Nanobody variants against a Brochothrix lipocalin-like protein

The target is a lipocalin-like domain-containing protein from Brochothrix: MDDTLKRIEGTWEIVATNFPMWTSGKNHNPQISYSKVSEDSSYLTDTVQFEKNDKIRKIIGTDLYQGGKFIWRGKGILKLLKSEWSVIYLSDDVLMIEFEKSMVTPSGIDVLVRKNSKIDSRQEVSDILLKTNKVEKSTLDELLWLN

The starting binder is a nanobody (VHH) of 126 residues: QVQLVESGGGLVQPGGSLRLSCAASGFSGFPLSRIIMGWFRQAPGQGLEAVAAFLVSDGTTYYADSVKGRFTISRDNSKNTLYLQMNSLRAEDTAVYYCAFAVRLEPGSPDIREYWGQGTLVTVSS

The predicted pose of the binder on its target:
Amino acid sequence: MDDTLKRIEGTWEIVATNFPMWTSGKNHNPQISYSKVSEDSSYLTDTVQFEKNDKIRKIIGTDLYQGGKFIWRGKGILKLLKSEWSVIYLSDDVLMIEFEKSMVTPSGIDVLVRKNSKIDSRQEVSDILLKTNKVEKSTLDELLWLN
Amino acid sequence: QVQLVESGGGLVQPGGSLRLSCAASGFSGFPLSRIIMGWFRQAPGQGLEAVAAFLVSDGTTYYADSVKGRFTISRDNSKNTLYLQMNSLRAEDTAVYYCAFAVRLEPGSPDIREYWGQGTLVTVSS
Repeated sequence: MDDTLKRIEGTWEIVATNFPMWTSGKNHNPQISYSKVSEDSSYLTDTVQFEKNDKIRKIIGTDLYQGGKFIWRGKGILKLLKSEWSVIYLSDDVLMIEFEKSMVTPSGIDVLVRKNSKIDSRQEVSDILLKTNKVEKSTLDELLWLN
Repeated sequence: QVQLVESGGGLVQPGGSLRLSCAASGFSGFPLSRIIMGWFRQAPGQGLEAVAAFLVSDGTTYYADSVKGRFTISRDNSKNTLYLQMNSLRAEDTAVYYCAFAVRLEPGSPDIREYWGQGTLVTVSS
């Protein structure tokens, strides 16, 4: 918890989700990259990348870590938008996050695996999450597994 | 194709009023949610500031603290036009004012497009 910003840095692939934006089948290979704005900052730069119609698309924002939660804000005009999210589980290779309902998205869950992780099966990810006692099997059963 | 065109800027004395208009065109045929419609400004040597906006998805209106009580955002959906009524103008309101829309292209999509006008200059000076 005290080093969450350091541990979350890098690129993660979304492997399971209940967000309509990913379950629609129109937006492929979603990834989220986090990087610290500066070494002393509670802010991350947040880049969501995906493929749509064979083109790479990006959504860029900033996450403020405050009170055990993250507050996302977009860039430019999207600075008026706010989403709150928190980490349910974080290891070197597996990340599970939960978003609260916002103006732009319903509440939802993403399960992510670090890019280039040795983990390459949904069963392995599920087993890791279920051992934690933080994640109910029914929650995982409700997610759509991507790829 | 999509165009936002601002008008109504100019030179005005402190205490005066201006009404900015933003005519939007080219949205026909988009299966779209307009999620933000608003006015932004940039003063010389400063960054971009959100002035007033409709936050359409939750039905609220945003105003910067510096303009509350003086500026009013409104719209005419039949004419696809956004307005900013600026009253009791002050020197610090001097800026280029931009109309901007954020639009979700598909339901549930993270893909939000920004459309911006070219800007209209407002100068508040004696």

The site includes a hydrophobic stretch of the target, made of I77, L78, L80 and L81, and a loop bearing M103 and V104. The target's M21, F50 and I59 add more nonpolar surface, while K52 and R57 bring positive charge. The nanobody meets this site with its framework and all three binding loops, CDR1, CDR2 and CDR3. Numbering is sequential along each chain and follows no antibody scheme.

All structures and effects described here come from computation, and none has been measured in an experiment. Each design is compared with the reference, the best design so far, which at first is the starting nanobody.

The first design, A100R/E114L, is a poorer predicted binder. In the reference, the binder's E114 rests against target I77 and A100 just grazes the same residue. The variant has no reliably modelled pose, so its contacts are unknown. Arginine may be too long for position 100, but either replacement could be responsible.

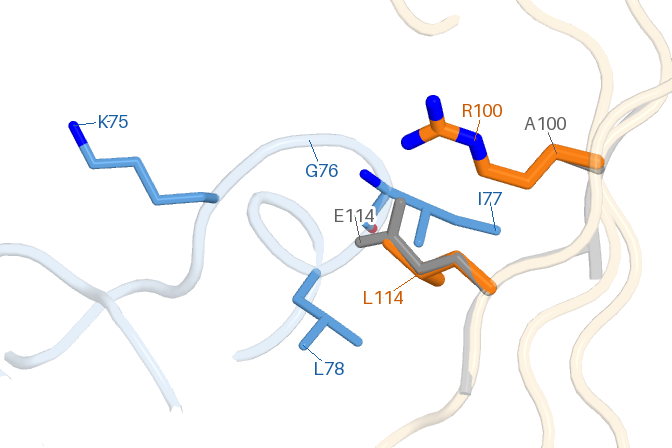
A100R/E114L laid onto the reference pose near target K75, G76, I77 and L78, with old side chains gray, new ones orange and target residues blue. Each close-up shows one of several predicted models, with close polar atoms joined by dashes; the description keeps to bonds found in a majority of the models.

With D58I/A100W, predicted binding is weaker. The binder's D58, in CDR2, originally lies against target M103, while tryptophan puts a large ring where a small alanine sat near target I77. Crowding is plausible, although the new complex is too uncertain to show it.

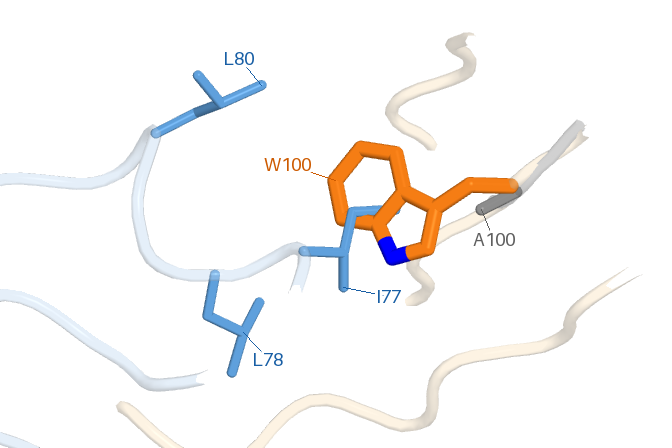
A100W laid onto the reference pose, with target I77, L78 and L80.

The predicted effect of A100Y/A102L is negative. Both CDR3 alanines lie by target I77, with A102 making the firmer contact, and again the variant cannot be placed with confidence. Arginine, tryptophan and tyrosine at binder position 100 have all accompanied a loss, which suggests limited room, though each came with a second replacement.

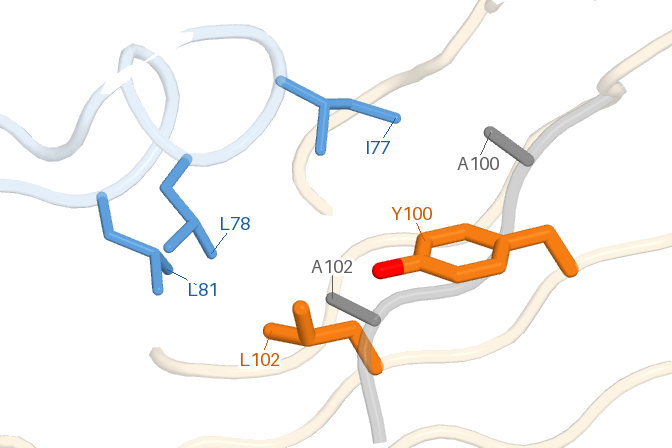
A100Y/A102L beside target I77, L78 and L81.

R104F, in CDR3, makes predicted binding far stronger and becomes the reference. The arginine made a hydrogen bond to the backbone of target V104, whereas phenylalanine nestles against target L81 and V104. An uncharged ring probably suits these nonpolar neighbours better.

The pose also shifts. Binder F40 gains contact with target G76, binder T60 reaches target M103, and binder E106 forms a hydrogen bond to target N27. Meanwhile, binder I36 leaves target L81, and binder F40 and A50 leave target L80. The improvement belongs to this one replacement, but some of it may come through the rearrangement.

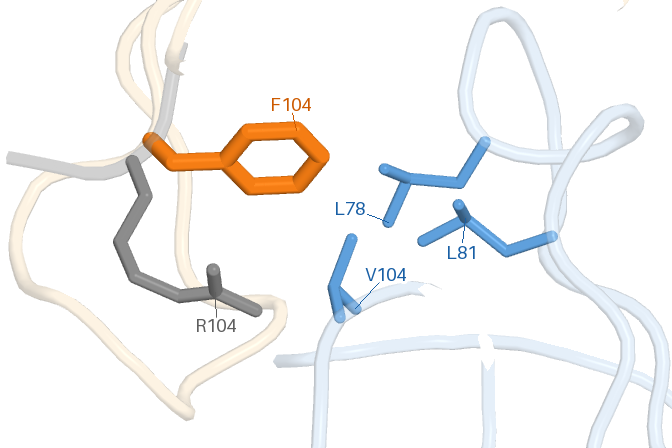
R104F with target L78, L81 and V104.

P110L/R113D is a better predicted binder, and both CDR3 replacements are carried forward. Proline touched target M21, I59 and T105. Leucine gives up M21, keeps the others and adds target W72 and V104. Binder R113 had no stable partner in the reference, while aspartate forms a salt bridge with target R57. Elsewhere, binder F104 picks up target L78 and binder D111 pairs with target K52. Fuller hydrophobic packing and better charge matching are both reasonable explanations, and this design cannot separate them.

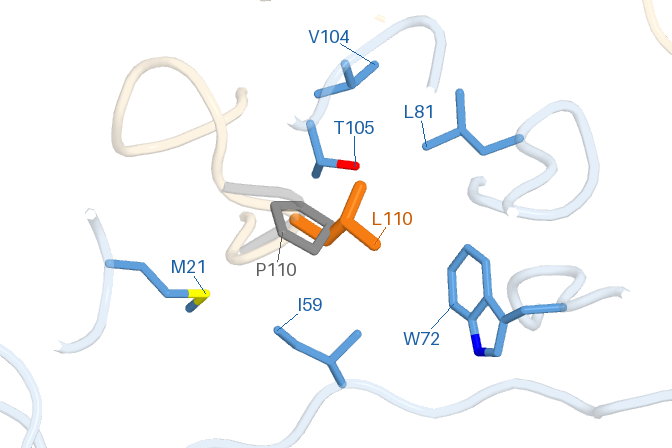
P110L among target M21, I59, W72, V104 and T105.

For L110Y/I112W, the predicted effect is strongly negative. Tyrosine trades target I59 for L81 and a hydrogen bond to S102. Tryptophan keeps the isoleucine's contact with target L78 and its backbone hydrogen bond to R57, and adds target I59 and I77. Around them, binder E106 switches its salt bridge from target K52 to K26, binder F104 loses target V104, and binder I36 loses target I77. The larger rings may win their contacts by displacing their neighbours.

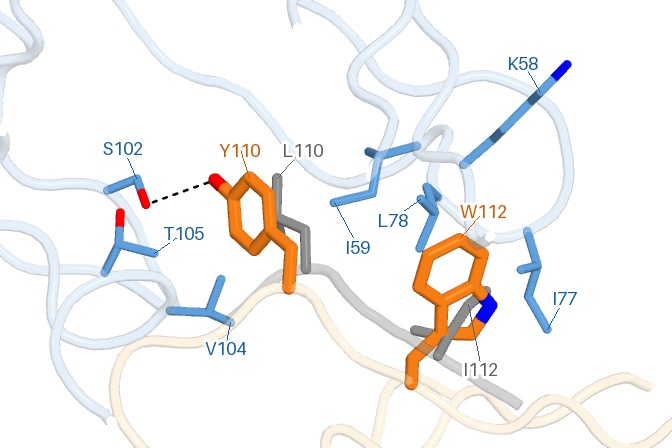
L110Y/I112W with target I59, I77, L78, S102, V104 and T105.

F104L weakens predicted binding. Phenylalanine spanned target L78, L81 and V104, but leucine reaches only V104, and binder L110 loses its own contact with that valine. Since phenylalanine outperforms both arginine and leucine, the position seems to call for a broad surface as well as a nonpolar one.

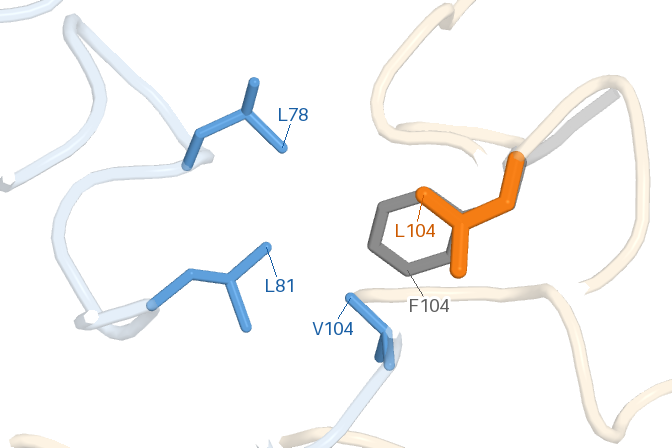
F104L with target L78, L81 and V104.

The predicted effect of I36T/E106D is positive, and the pair joins the reference. In CDR1, isoleucine touched target I77, L80 and L81, while the smaller threonine touches only I77. In CDR3, aspartate preserves the glutamate's salt bridge with target K52.

The gains appear elsewhere. Binder F40 moves from target G76 back to L80, binder L48 makes a backbone hydrogen bond to target K79, and binder E114 bonds to the backbone of target I77, although binder T60 loses target M103. Shorter side chains may let the nanobody settle more comfortably against the target's helix.

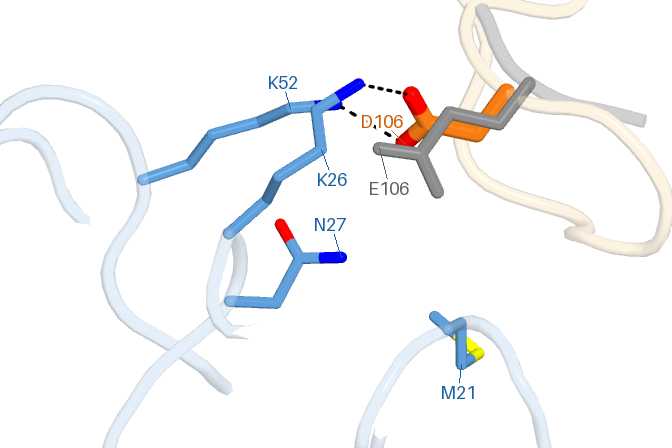
E106D near target M21, K26, N27 and K52.

S109Q/I112T is a poorer predicted binder. Glutamine touches target M21 as serine did, and threonine retains both the contact with target L78 and the backbone hydrogen bond to target R57. Only binder A53's contact with target L80 disappears, so the contacts explain little. Threonine may simply offer the leucine less nonpolar surface.

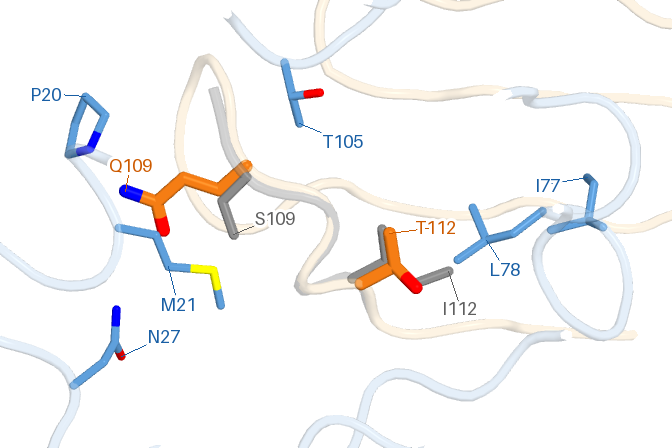
S109Q/I112T with target M21, N27, I77, L78 and T105.

Predicted binding is far weaker with L105E/D106W. Binder L105 only brushed target K52 and R57, and glutamate now forms a salt bridge with K52. Tryptophan, however, gives up the aspartate's bridge to that lysine and finds no lasting partner. Binder T36, D111 and W116 also lose packing against target I77, R57 and G76, respectively. An acid at position 105 apparently cannot make up for the accompanying changes.

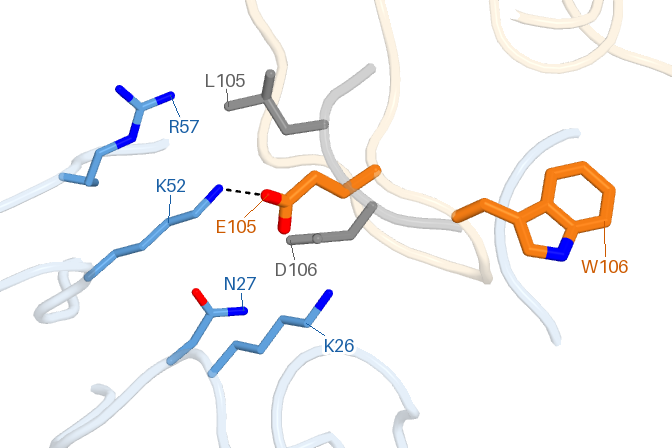
L105E/D106W near target K26, N27, K52 and R57.

S109Y/E114Y has a strongly negative predicted effect. In the reference, binder S109 sits against target M21, and binder E114 both touches target I77 and hydrogen bonds to its backbone. No dependable pose emerges for the variant. Added bulk or loss of that bond could be the cause, but neither can be confirmed.

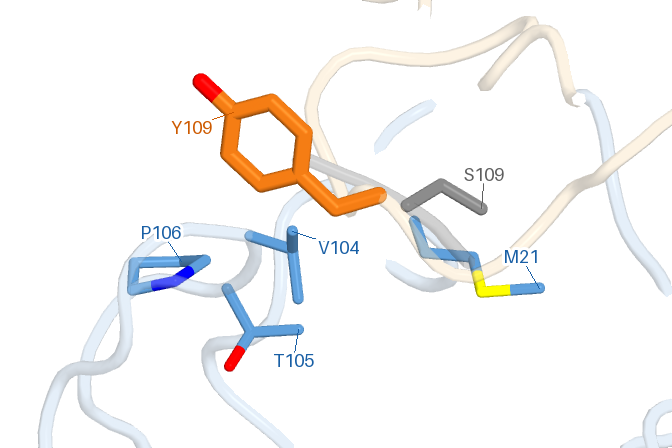
S109Y beside target M21, V104, T105 and P106.

T36I, which restores the starting residue, gives weaker predicted binding. Isoleucine again reaches target L80 and L81 in addition to I77. Yet binder F40 and A53 lose target L80, and binder L48 loses its backbone hydrogen bond to target K79. New contacts from binder F40 to target G76 and binder Y62 to target K79 do not appear to compensate. This single replacement isolates a benefit of threonine, and shows that a side chain can touch more of the target while the interface as a whole fares worse.

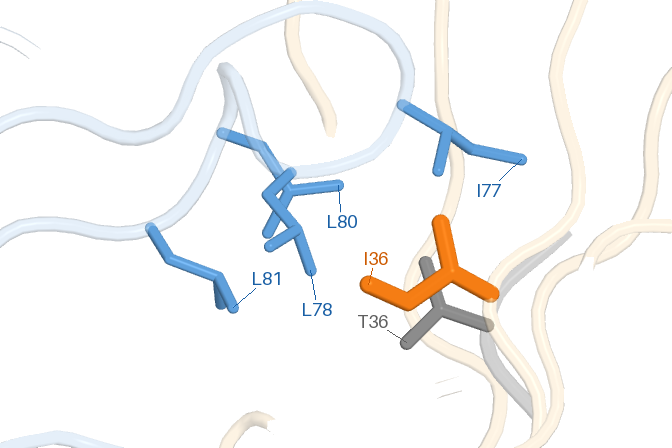
T36I with target I77, L78, L80 and L81.

G108F/D111W is a far poorer predicted binder. Binder G108 only skimmed target V104, T105 and P106, but D111 lay against target F50 and R57 and formed salt bridges with K52 and R57. Tryptophan cannot supply that charge, and replacing glycine may restrict the loop's shape. Both ideas remain inferences because the variant's placement is uncertain.

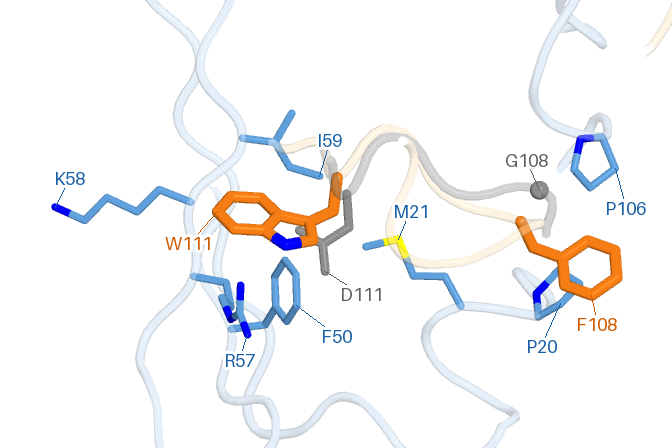
G108F/D111W with target M21, F50, R57, I59 and P106.

With S109G/I112Y, the predicted effect is negative. Glycine reduces the serine's contact with target M21 to a glancing one. Tyrosine keeps the isoleucine's interactions with target R57 and L78 and adds I77, but binder T36 loses that same I77, and binder F40 and A53 lose target L80. The ring may disturb how the nanobody sits on the helix, or glycine may loosen CDR3.

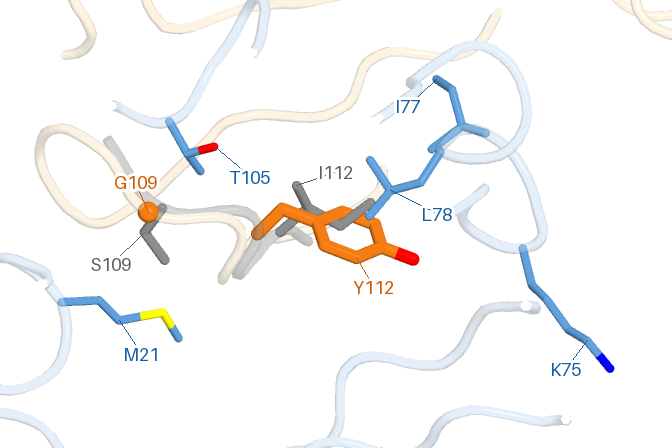
S109G/I112Y near target M21, K75, I77, L78 and T105.

A102L/D113Q makes predicted binding much weaker. Leucine enlarges a small side chain already against target I77, and glutamine removes the charge that paired with target R57. The resulting pose is too doubtful to interpret. Both designs containing A102L share that problem, which hints at a tight space without isolating the cause.

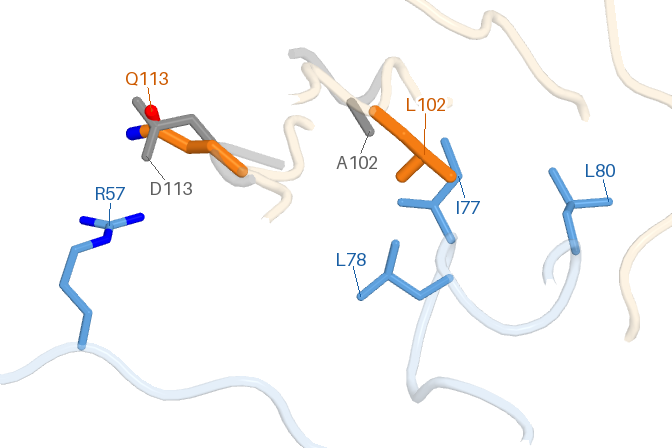
A102L/D113Q laid onto the reference pose, with target R57, I77, L78 and L80.

L110Y/I112Q is a much poorer predicted binder. Tyrosine keeps all the leucine's partners, adds target L81, and hydrogen bonds to target S83, S102 and the backbone of K82. Glutamine preserves the interactions with target R57 and L78, while binder W116 loses target G76. These contacts do not explain so large a drop. One possibility is that polar groups at these nonpolar spots pay more to shed water than they recover in bonds.

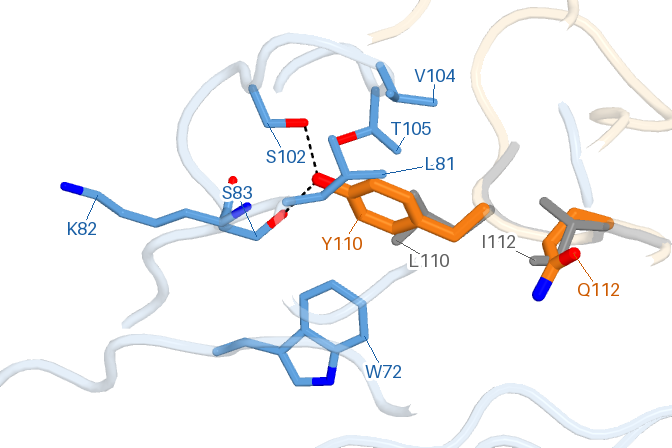
L110Y/I112Q with target W72, L81, K82, S83 and S102.

The best design overall is I36T/R104F/E106D/P110L/R113D. Its predicted binding is far stronger than that of the start, and its interface is modelled with confidence.

Its sequence is: QVQLVESGGGLVQPGGSLRLSCAASGFSGFPLSRITMGWFRQAPGQGLEAVAAFLVSDGTTYYADSVKGRFTISRDNSKNTLYLQMNSLRAEDTAVYYCAFAVFLDPGSLDIDEYWGQGTLVTVSS

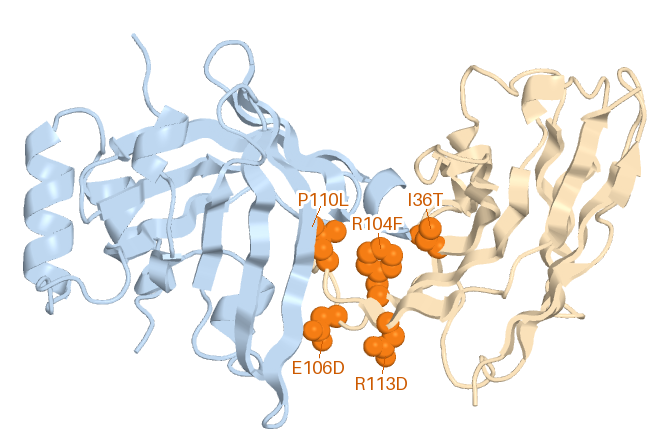
The whole final complex, with the target pale blue, the binder pale orange and the side chains that differ from the start as orange spheres.

The predictions favor a binder that covers this target's hydrophobic surface with closely fitted side chains and meets its basic residues with acids. In CDR3, that means phenylalanine at 104 across target L78, L81 and V104, leucine at 110 against target I59, W72, V104 and T105, and isoleucine at 112 on target L78. Binder D106, D111 and D113 supply the negative charge for target K52 and R57.

Around target I77, the favored binder residues are small: T36, A100 and A102. Binder F40, A50, A53, L55 and Y62 surround target L80, and binder L48 and E114 add hydrogen bonds to the same helix. The evidence is most direct for binder F104 and T36, each tested by a single replacement, while the other preferences rest on paired replacements or modelled contacts.

The predictions disfavor designs that remove the binder's acids at 106, 111, 113 or 114, enlarge its alanines at 100 or 102, put aromatic rings at 108 through 112, or make 112 polar. Extra contacts at one position are a poor guide unless the rest of the interface keeps its fit.